# Shaping a minibinder against a Sulfurimonas STAS domain protein

The target is a STAS domain-containing protein from Sulfurimonas sp., and the sequence shown may be one domain of it.

Target sequence: MLKIQRDYNDEYIVYKCMGSMNVNDLEKFESMIQEDIAKTYAFIFSFRYLHNIDADAVKFLHEVYVLGVNNACEMIISGLNMQVAIMIEVFRTDKLYTVKKNLIDAKEMLDSGYDEALYYS

Starting binder, a helical minibinder of 88 residues: MSSSSSSSPLSRRLRRLLESAGDLSDEEVLARFEEAYNDFSPIKFRAKSAASPAERIAGYRELLEAASGFPNLRENIQGEIEIEERRL

Predicted structure:
Amino acid sequence: MLKIQRDYNDEYIVYKCMGSMNVNDLEKFESMIQEDIAKTYAFIFSFRYLHNIDADAVKFLHEVYVLGVNNACEMIISGLNMQVAIMIEVFRTDKLYTVKKNLIDAKEMLDSGYDEALYYS
Amino acid sequence: MSSSSSSSPLSRRLRRLLESAGDLSDEEVLARFEEAYNDFSPIKFRAKSAASPAERIAGYRELLEAASGFPNLRENIQGEIEIEERRL
């Protein structure tokens, strides 16, 4: 069963994903993303407490990436355990998403990217 | 802001995904998952089960070597090593 906690700021939204992600969780997950995607410049999906992902859920993450492209919204994942990391790599999802070691690194990338854009623009 | 590319990095990422999807069916991809997981999981559990942080680190380094083709898994394993190094 998938549980999601959302943390907001003006620039990006963090989805802390917990438990297991499978086909039965995807309709609600999509609904949450659709609600939020027009209100932000990036999503960070934190998988630190995500123990398991199935093939249907990985394929759905590909659709979320396309939605991000269509809405000029960056898509980042972080905190991959062994099961999730192998799934992401064999399905090549890591070639679409930006992958960070943990939530702290993901936030730092976005925070420093905005600073660099302002400085060099 | 790069002006050197005629196509976006996102377009190249999508194209790469489509090209690799044409190589393997979902069943073949899942078989690759099972092979990798079955290769790596016993090594990880033996390392995690070792009695001392030094022994756990040594086991994780063996897993790191075995996982040479899996960069995100390697990053996870390196995180485990860093945790154990704080316990030395």
């Amino acid at each position: 069963m998938l549980k999601i906690q959302r943390d907001y700021n003006d620039e990006y939204i963090v989805y802390k994903c917990m438990g297991s992600m499978n086909v039965n969780d995807l309709e609600k997950f999509e609904s949450m993303i659709q609600e939020d995607i027009a209100k932000t410049y990036a999503f960070i999906f934190s998988f630190r407490y995500l123990h398991n992902i199935d093939a249907d859920a990985v394929k759905f993450l590909h659709e979320v990436y396309v939605l991000g492209v269509n809405n000029a919204c960056e898509m980042i994942i972080s905190g991959l355990n062994m099961q999730v990391a192998i799934m992401i790599e064999v399905f090549r999802t890591d070639k679409l998403y930006t992958v960070k070691k943990n939530l702290i690194d993901a936030k730092e990338m976005l925070d420093s990217g905005y600073d660099e854009a302002l400085y060099y623009s | 802001m790069s002006s050197s590319s005629s196509s976006s990095p996102l377009s190249r990422r999508l194209r790469r995904l489509l090209e690799s999807a044409g190589d393997l069916s979902d069943e073949e991809v899942l078989a690759r998952f099972e092979e990798a997981y079955n290769d790596f999981s016993p090594i990880k559990f033996r390392a995690k089960s070792a009695a001392s942080p030094a022994e756990r680190i040594a086991g994780y380094r063996e897993l790191l070597e075995a996982a040479s083709g899996f960069p995100n898994l390697r990053e996870n394993i390196q995180g485990e090593i860093e945790i154990e190094e704080r316990r030395l």

The site centers on a largely helical stretch of the target, where nonpolar Met82, Ile86, Met87, Val90 and Phe91 lie among charged Lys59, Glu89 and Asp94. All structures and binding changes here come from computational prediction, and none has been measured. Each variant makes two replacements in the template, meaning the best binder so far, and is compared with it.

## 1. Positions 33 and 73

Q: What happens with Phe33 to Thr and Leu73 to Tyr?

A: The variant ranks far lower. In the template, Phe33 on helix 2 covers target Gln83, Ile86 and Met87, while Leu73 on helix 4 meets target Met82 and Ile86. Threonine may be too small and tyrosine too bulky for this greasy patch, but no reliable pose emerges to confirm either.

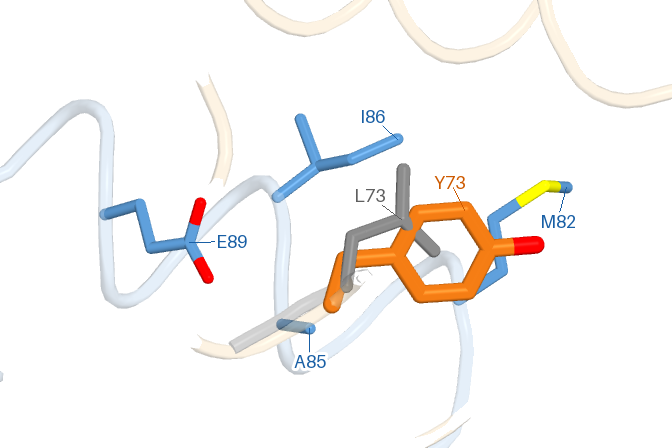
Leu73 to Tyr, with the old side chain gray, the new one orange, and target Met82, Ala85, Ile86 and Glu89 blue. In every panel, a dashed line is a polar contact in that particular model; some don't hold up in repeat predictions, and the text doesn't count them.

## 2. Positions 14 and 44

Q: How do Leu14 to Trp and Lys44 to Ser fare?

A: The modelled interface deteriorates sharply. Leu14 on helix 1 rests against target Tyr65, whereas tryptophan finds no lasting partner. Ser44 on helix 2 still touches target Met82, and binder Phe40 joins it, but binder Leu10 and Leu30 lose hydrophobic contacts. The large ring may disturb how the helices sit.

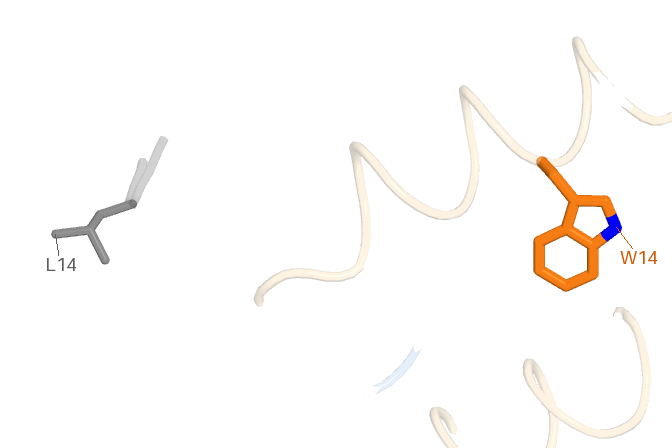
Leu14 to Trp, with the old binder overlaid on the new pose and no target residue near enough to draw.

## 3. Positions 26 and 66

Q: What follows from Asp26 to Val and Ala66 to Ile?

A: This variant ranks lower. Asp26 on helix 2 forms a salt bridge with target Lys59, which uncharged valine only grazes. Position 66 on helix 3 has no stable target contact either way, so the lost charge pair is the likelier cause.

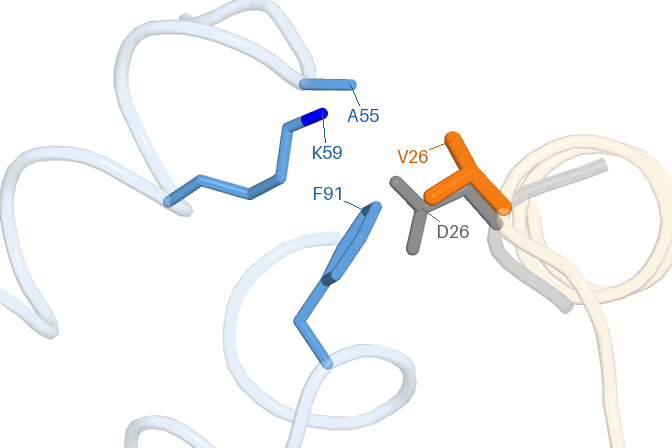
Asp26 to Val beside target Ala55, Lys59 and Phe91.

## 4. Positions 20 and 82

Q: What do Ser20 to Asp and Glu82 to Asn do?

A: The modelled interface deteriorates. Position 20 on helix 1 only brushes target Arg92, even with a complementary charge. On helix 4, neutral asparagine gives up Glu82's salt bridge to target Lys101, which may contribute. Binder Asn72 also leaves target Leu80.

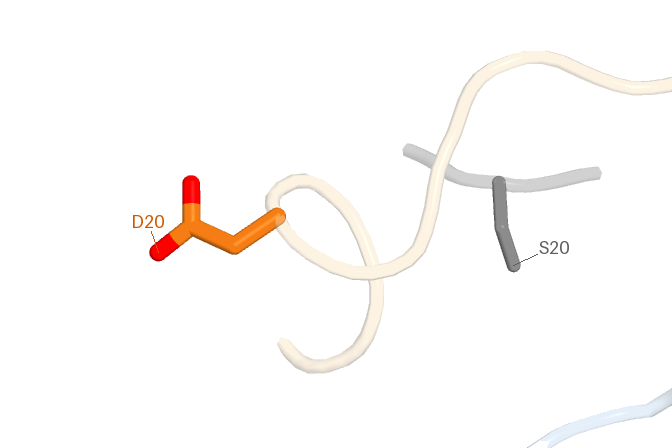
Ser20 to Asp, with the old binder overlaid on the new pose and no target residue within drawing range.

## 5. Positions 72 and 82

Q: Where do Asn72 to Arg and Glu82 to Asp leave the design?

A: Its rank is essentially unchanged, and the template stays. On helix 4, Arg72 trades asparagine's side-chain hydrogen bonds for a salt bridge with target Asp94, and reaches target Val99 instead of Leu80. The shorter Asp82 scarcely reaches target Lys101. Gains and losses may cancel.

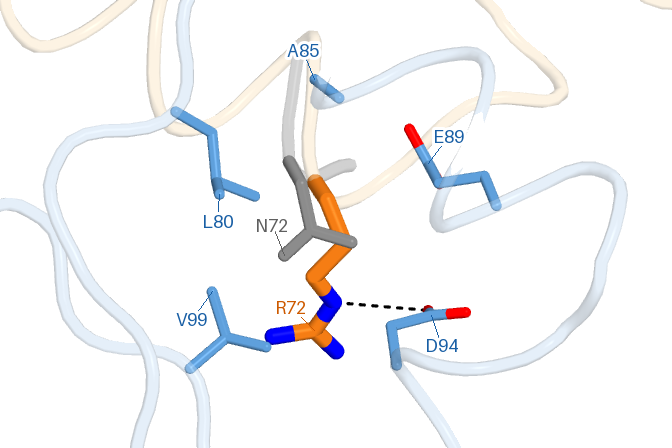
Asn72 to Arg among target Leu80, Ala85, Glu89, Asp94 and Val99.

## 6. Positions 14 and 82

Q: What comes of Leu14 to Lys with Glu82 to Asn?

A: It ranks much lower, and its placement is uncertain. The replacements remove a leucine from target Tyr65 and an acid from target Lys101. Asn82 accompanies a smaller decline in variant 4, hinting that a charge at hydrophobic position 14 adds to the harm.

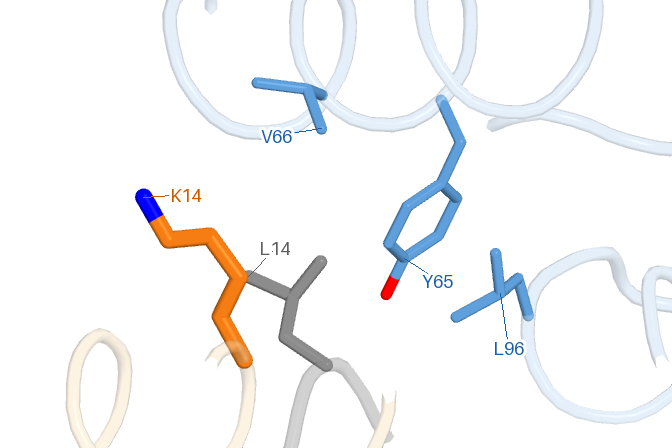
Leu14 to Lys, overlaid on the template's pose, with target Tyr65, Val66 and Leu96.

## 7. Positions 16 and 76

Q: How does the binder respond to Arg16 to Glu and Asn76 to Arg?

A: A large drop in rank follows, with no trustworthy pose. Arg16 on helix 1 has no regular target partner, but Asn76 on helix 4 hydrogen bonds to the backbone of target Leu80 and touches Asn81. A long, charged arginine may fit poorly so near the target's backbone.

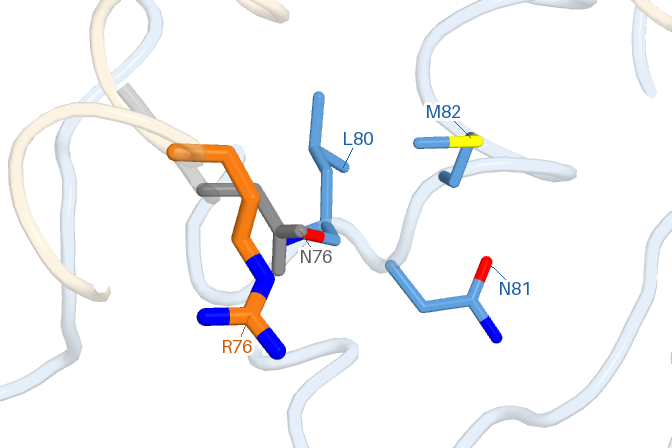
Asn76 to Arg near target Leu80, Asn81 and Met82.

## 8. Positions 29 and 44

Q: What is the effect of Val29 to Ile and Lys44 to Ala?

A: The modelled interface deteriorates greatly, and the binder cannot be placed reliably. Val29 on helix 2 nestles against target Val90 and Phe91, where an extra carbon might crowd. Alanine removes most of the chain that Lys44 lays on target Met82. Either could matter.

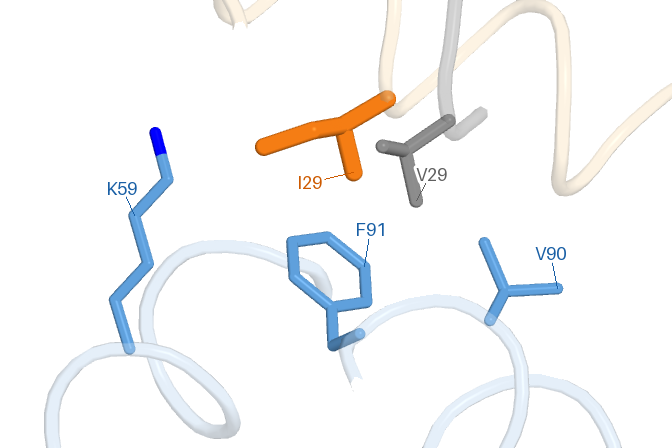
Val29 to Ile beside target Lys59, Val90 and Phe91.

## 9. Positions 44 and 70

Q: What about Lys44 to Glu and Phe70 to Ile?

A: The pair ranks far below the template. One replacement reverses the charge beside target Met82, and the other removes a loop's aromatic ring from target Glu89. Isoleucine may cover that surface less well, though the pose is too doubtful to tell.

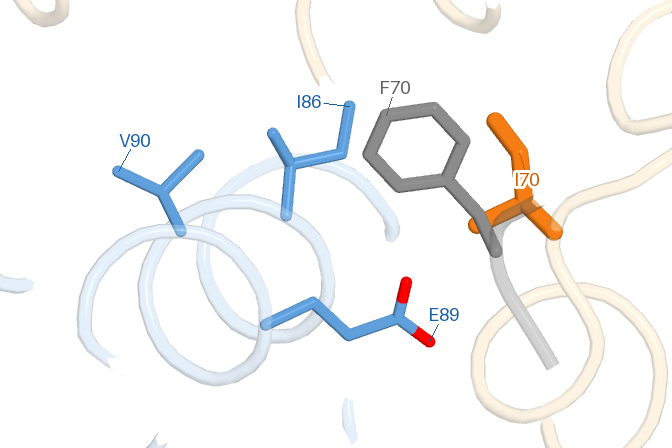
Phe70 to Ile near target Ile86, Glu89 and Val90.

## 10. Positions 13 and 14

Q: How do Arg13 to Gln and Leu14 to Arg perform?

A: The modelled interface deteriorates markedly. Gln13 loses arginine's hydrogen bond to the backbone of target Leu96. Arg14 gives up leucine's packing on target Tyr65 and merely skims Val69. Losing two neighboring contacts probably loosens helix 1.

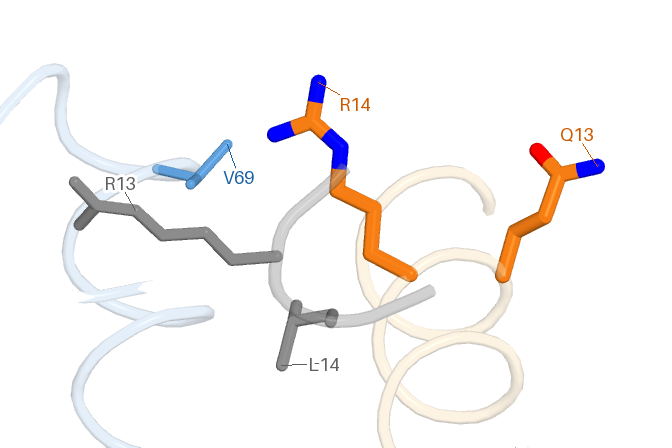
Arg13 to Gln and Leu14 to Arg with target Val69, the old binder overlaid on the new pose.

## 11. Positions 33 and 70

Q: What results from Phe33 to Gln and Phe70 to His?

A: The variant ranks far lower and yields no dependable pose. Both phenylalanines give way to more polar side chains. As in variant 1, the ring over target Ile86 and Met87 is gone, suggesting a need for nonpolar bulk there, although neither variant tests it alone.

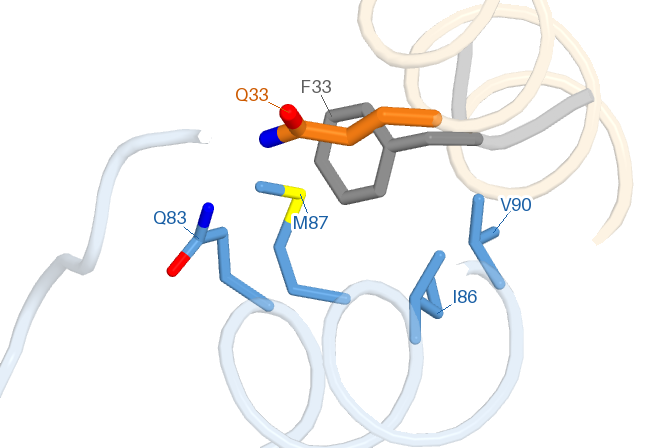
Phe33 to Gln facing target Gln83, Ile86, Met87 and Val90.

## 12. Positions 17 and 30

Q: What do Leu17 to Arg and Leu30 to Ile bring?

A: The rank falls steeply. On helix 1, Arg17 swaps packing on target Leu96 for hydrogen bonds to that residue's backbone and to target Thr98. The binder shifts, and Ile30 on helix 2 loses leucine's contacts with target Ala55, Met87 and Phe91. Binder Val29 also leaves target Val90. The new polar links apparently cannot repay the lost packing.

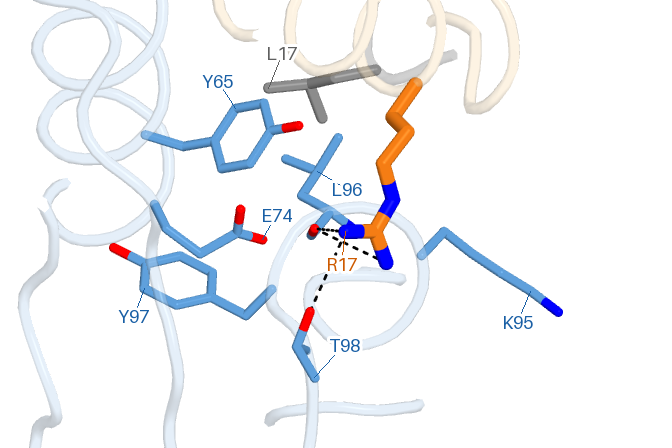
Leu17 to Arg with target Tyr65, Glu74, Leu96 and Thr98, the old binder overlaid on the new pose.

## 13. Positions 26 and 75

Q: How do Asp26 to Pro and Glu75 to Arg turn out?

A: The modelled interface deteriorates severely, leaving the pose unresolved. Proline cannot pair with target Lys59 as aspartate does. On helix 4, Glu75 lies against target Lys101, which arginine could repel. Both replacements thus remove an acid from beside a lysine.

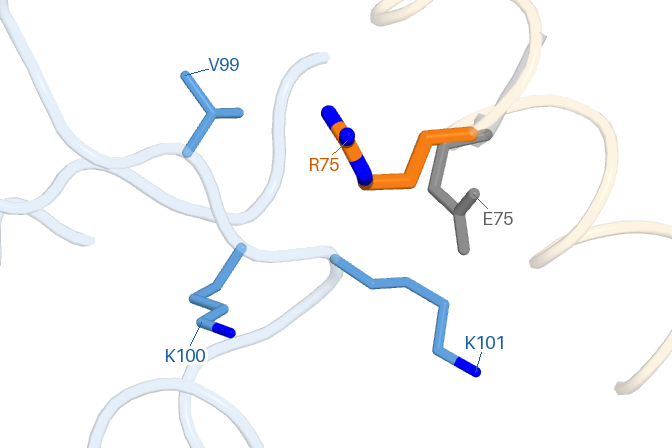
Glu75 to Arg near target Val99, Lys100 and Lys101.

## 14. Positions 72 and 76

Q: What happens with Asn72 to Phe and Asn76 to Leu?

A: The modelled interface improves, and this variant becomes the template. Phe72 loses asparagine's side-chain hydrogen bonds but keeps the backbone bond to target Glu89, and adds packing on target Ala85, Ile88, Asp94 and Val99. Leu76 exchanges a hydrogen bond for packing on target Leu80. Together they seem to bury enough nonpolar surface to outweigh these losses and that of binder Glu82's salt bridge.

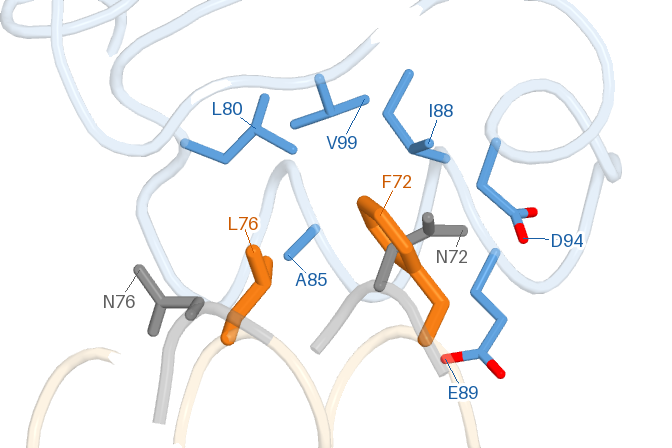
Asn72 to Phe and Asn76 to Leu with target Leu80, Ala85, Ile88, Glu89, Asp94 and Val99, the old binder overlaid on the new pose.

## 15. Positions 21 and 44

Q: How do Ala21 to Val and Lys44 to Arg compare?

A: They rank well below the new template, a large setback. Val21 on helix 1 keeps alanine's contact with target Arg92 and adds Phe91, while Arg44 still lies on target Met82. The contacts do not explain the decline.

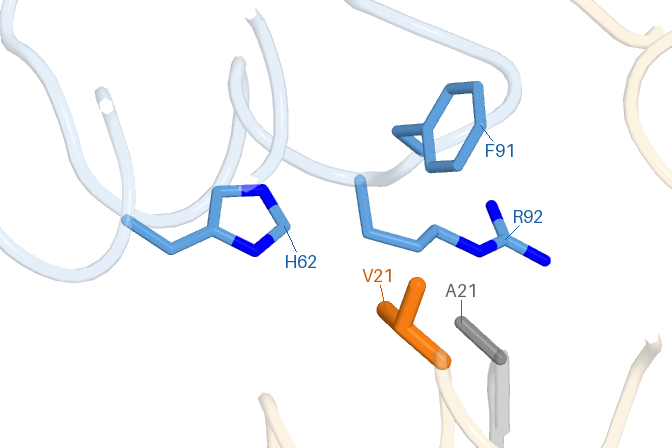
Ala21 to Val beside target His62, Phe91 and Arg92.

## 16. Positions 13 and 26

Q: What follows from Arg13 to Trp and Asp26 to Tyr?

A: The variant ranks much lower, without a credible pose. Arg13 has no persistent target contact in this template, whereas Asp26 still pairs with target Lys59. Tyrosine, like valine and proline, lacks the charge for that pairing, though tryptophan's bulk may also hurt.

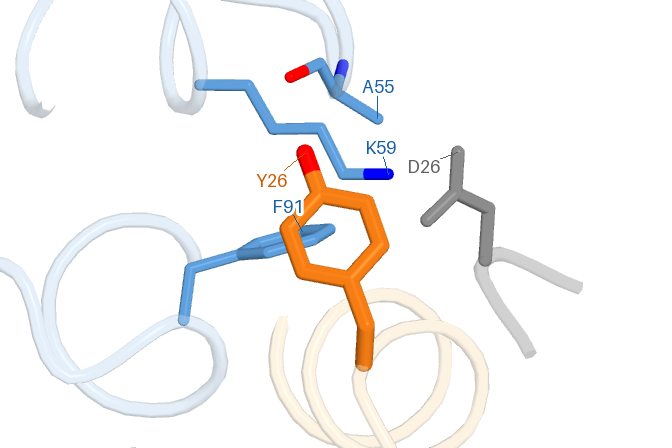
Asp26 to Tyr, overlaid on the template's pose, with target Ala55, Lys59 and Phe91.

## 17. Positions 30 and 37

Q: What do Leu30 to Gln and Tyr37 to Trp do?

A: This variant ranks higher and takes over as the template. Gln30 gives up leucine's packing, instead touching target Asp54 and hydrogen bonding to the backbone of Ala55. On helix 2, Trp37 offers a broader ring to tyrosine's partners, target Met82, Gln83 and Ile86. The binder shifts, bringing its Leu17 onto target Val90 and its Phe70 onto target Ile86 and Val90, while its Phe72 leaves target Leu80. Either replacement, or the new seating, could explain the gain.

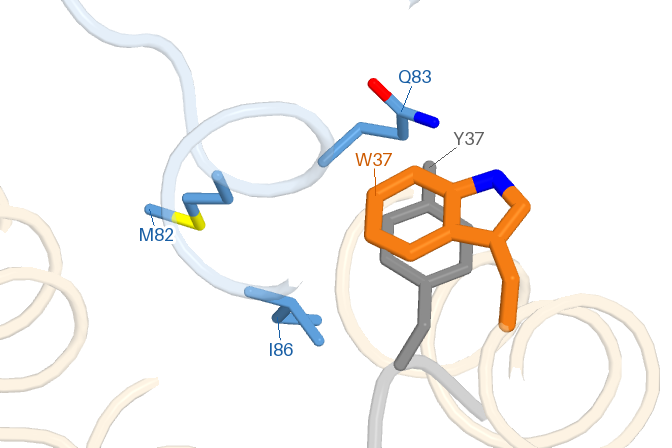
Tyr37 to Trp against target Met82, Gln83 and Ile86.

## 18. Positions 14 and 80

Q: What comes of Leu14 to Trp and Glu80 to Arg?

A: The modelled interface deteriorates sharply. Leu14 now only grazes target Ile86, and tryptophan makes no steady contact. Position 80 on helix 4 just brushes target Met82 with either charge. Such slight contacts leave the drop unexplained.

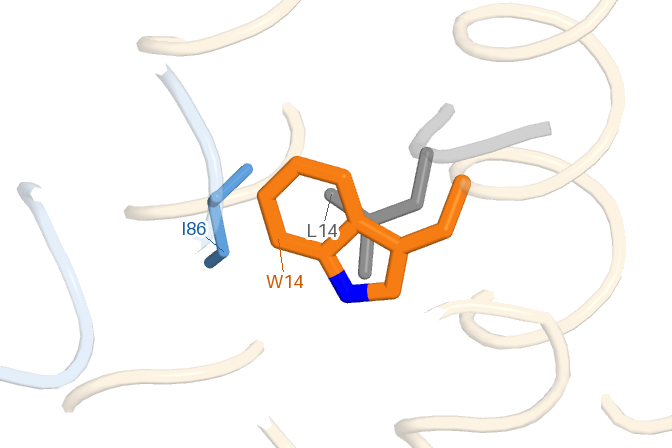
Leu14 to Trp near target Ile86.

## What the target wants

The best design is variant 17, which carries Leu30 to Gln, Tyr37 to Trp, Asn72 to Phe and Asn76 to Leu. It ranks far above the start, and its interface is predicted with confidence.

Final sequence: MSSSSSSSPLSRRLRRLLESAGDLSDEEVQARFEEAWNDFSPIKFRAKSAASPAERIAGYRELLEAASGFPFLRELIQGEIEIEERRL

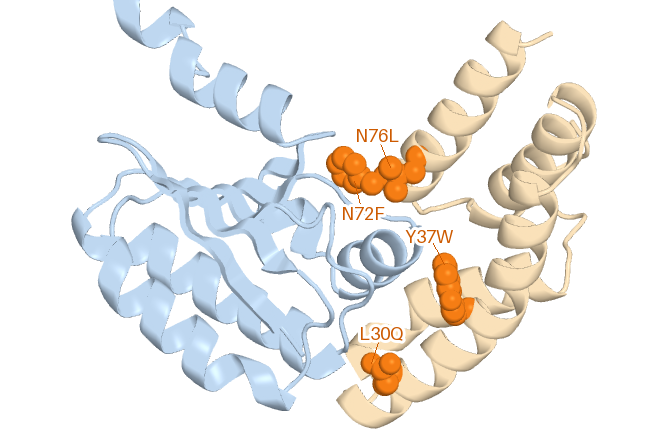
The final complex, with the target pale blue, the binder pale orange and the side chains that differ from the start as orange spheres.

The predictions favor broad nonpolar coverage of the target's Met82 to Phe91 stretch. Binder Phe33 and Trp37 lay aromatic rings around target Ile86, joined by Phe70 and Leu73. Binder Phe40, Lys44, Leu76 and Ile77 gather around target Met82, while binder Leu17 and Val29 meet target Val90 and Phe91, respectively. Binder Phe72 extends the packing to target Val99.

A few polar links complete the favored interface: an acid at binder position 26 for target Lys59, glutamine at 30 for the backbone of target Ala55, and backbone hydrogen bonds from binder positions 72 and 73 to target Glu89. The salt bridge to target Lys101 appears dispensable.

The predictions discourage smaller or more polar side chains at binder positions 33 and 70, removing the acid at 26, charge or extra bulk at 14, and replacing Lys44. Because every replacement is tested with a partner, these preferences remain inferences.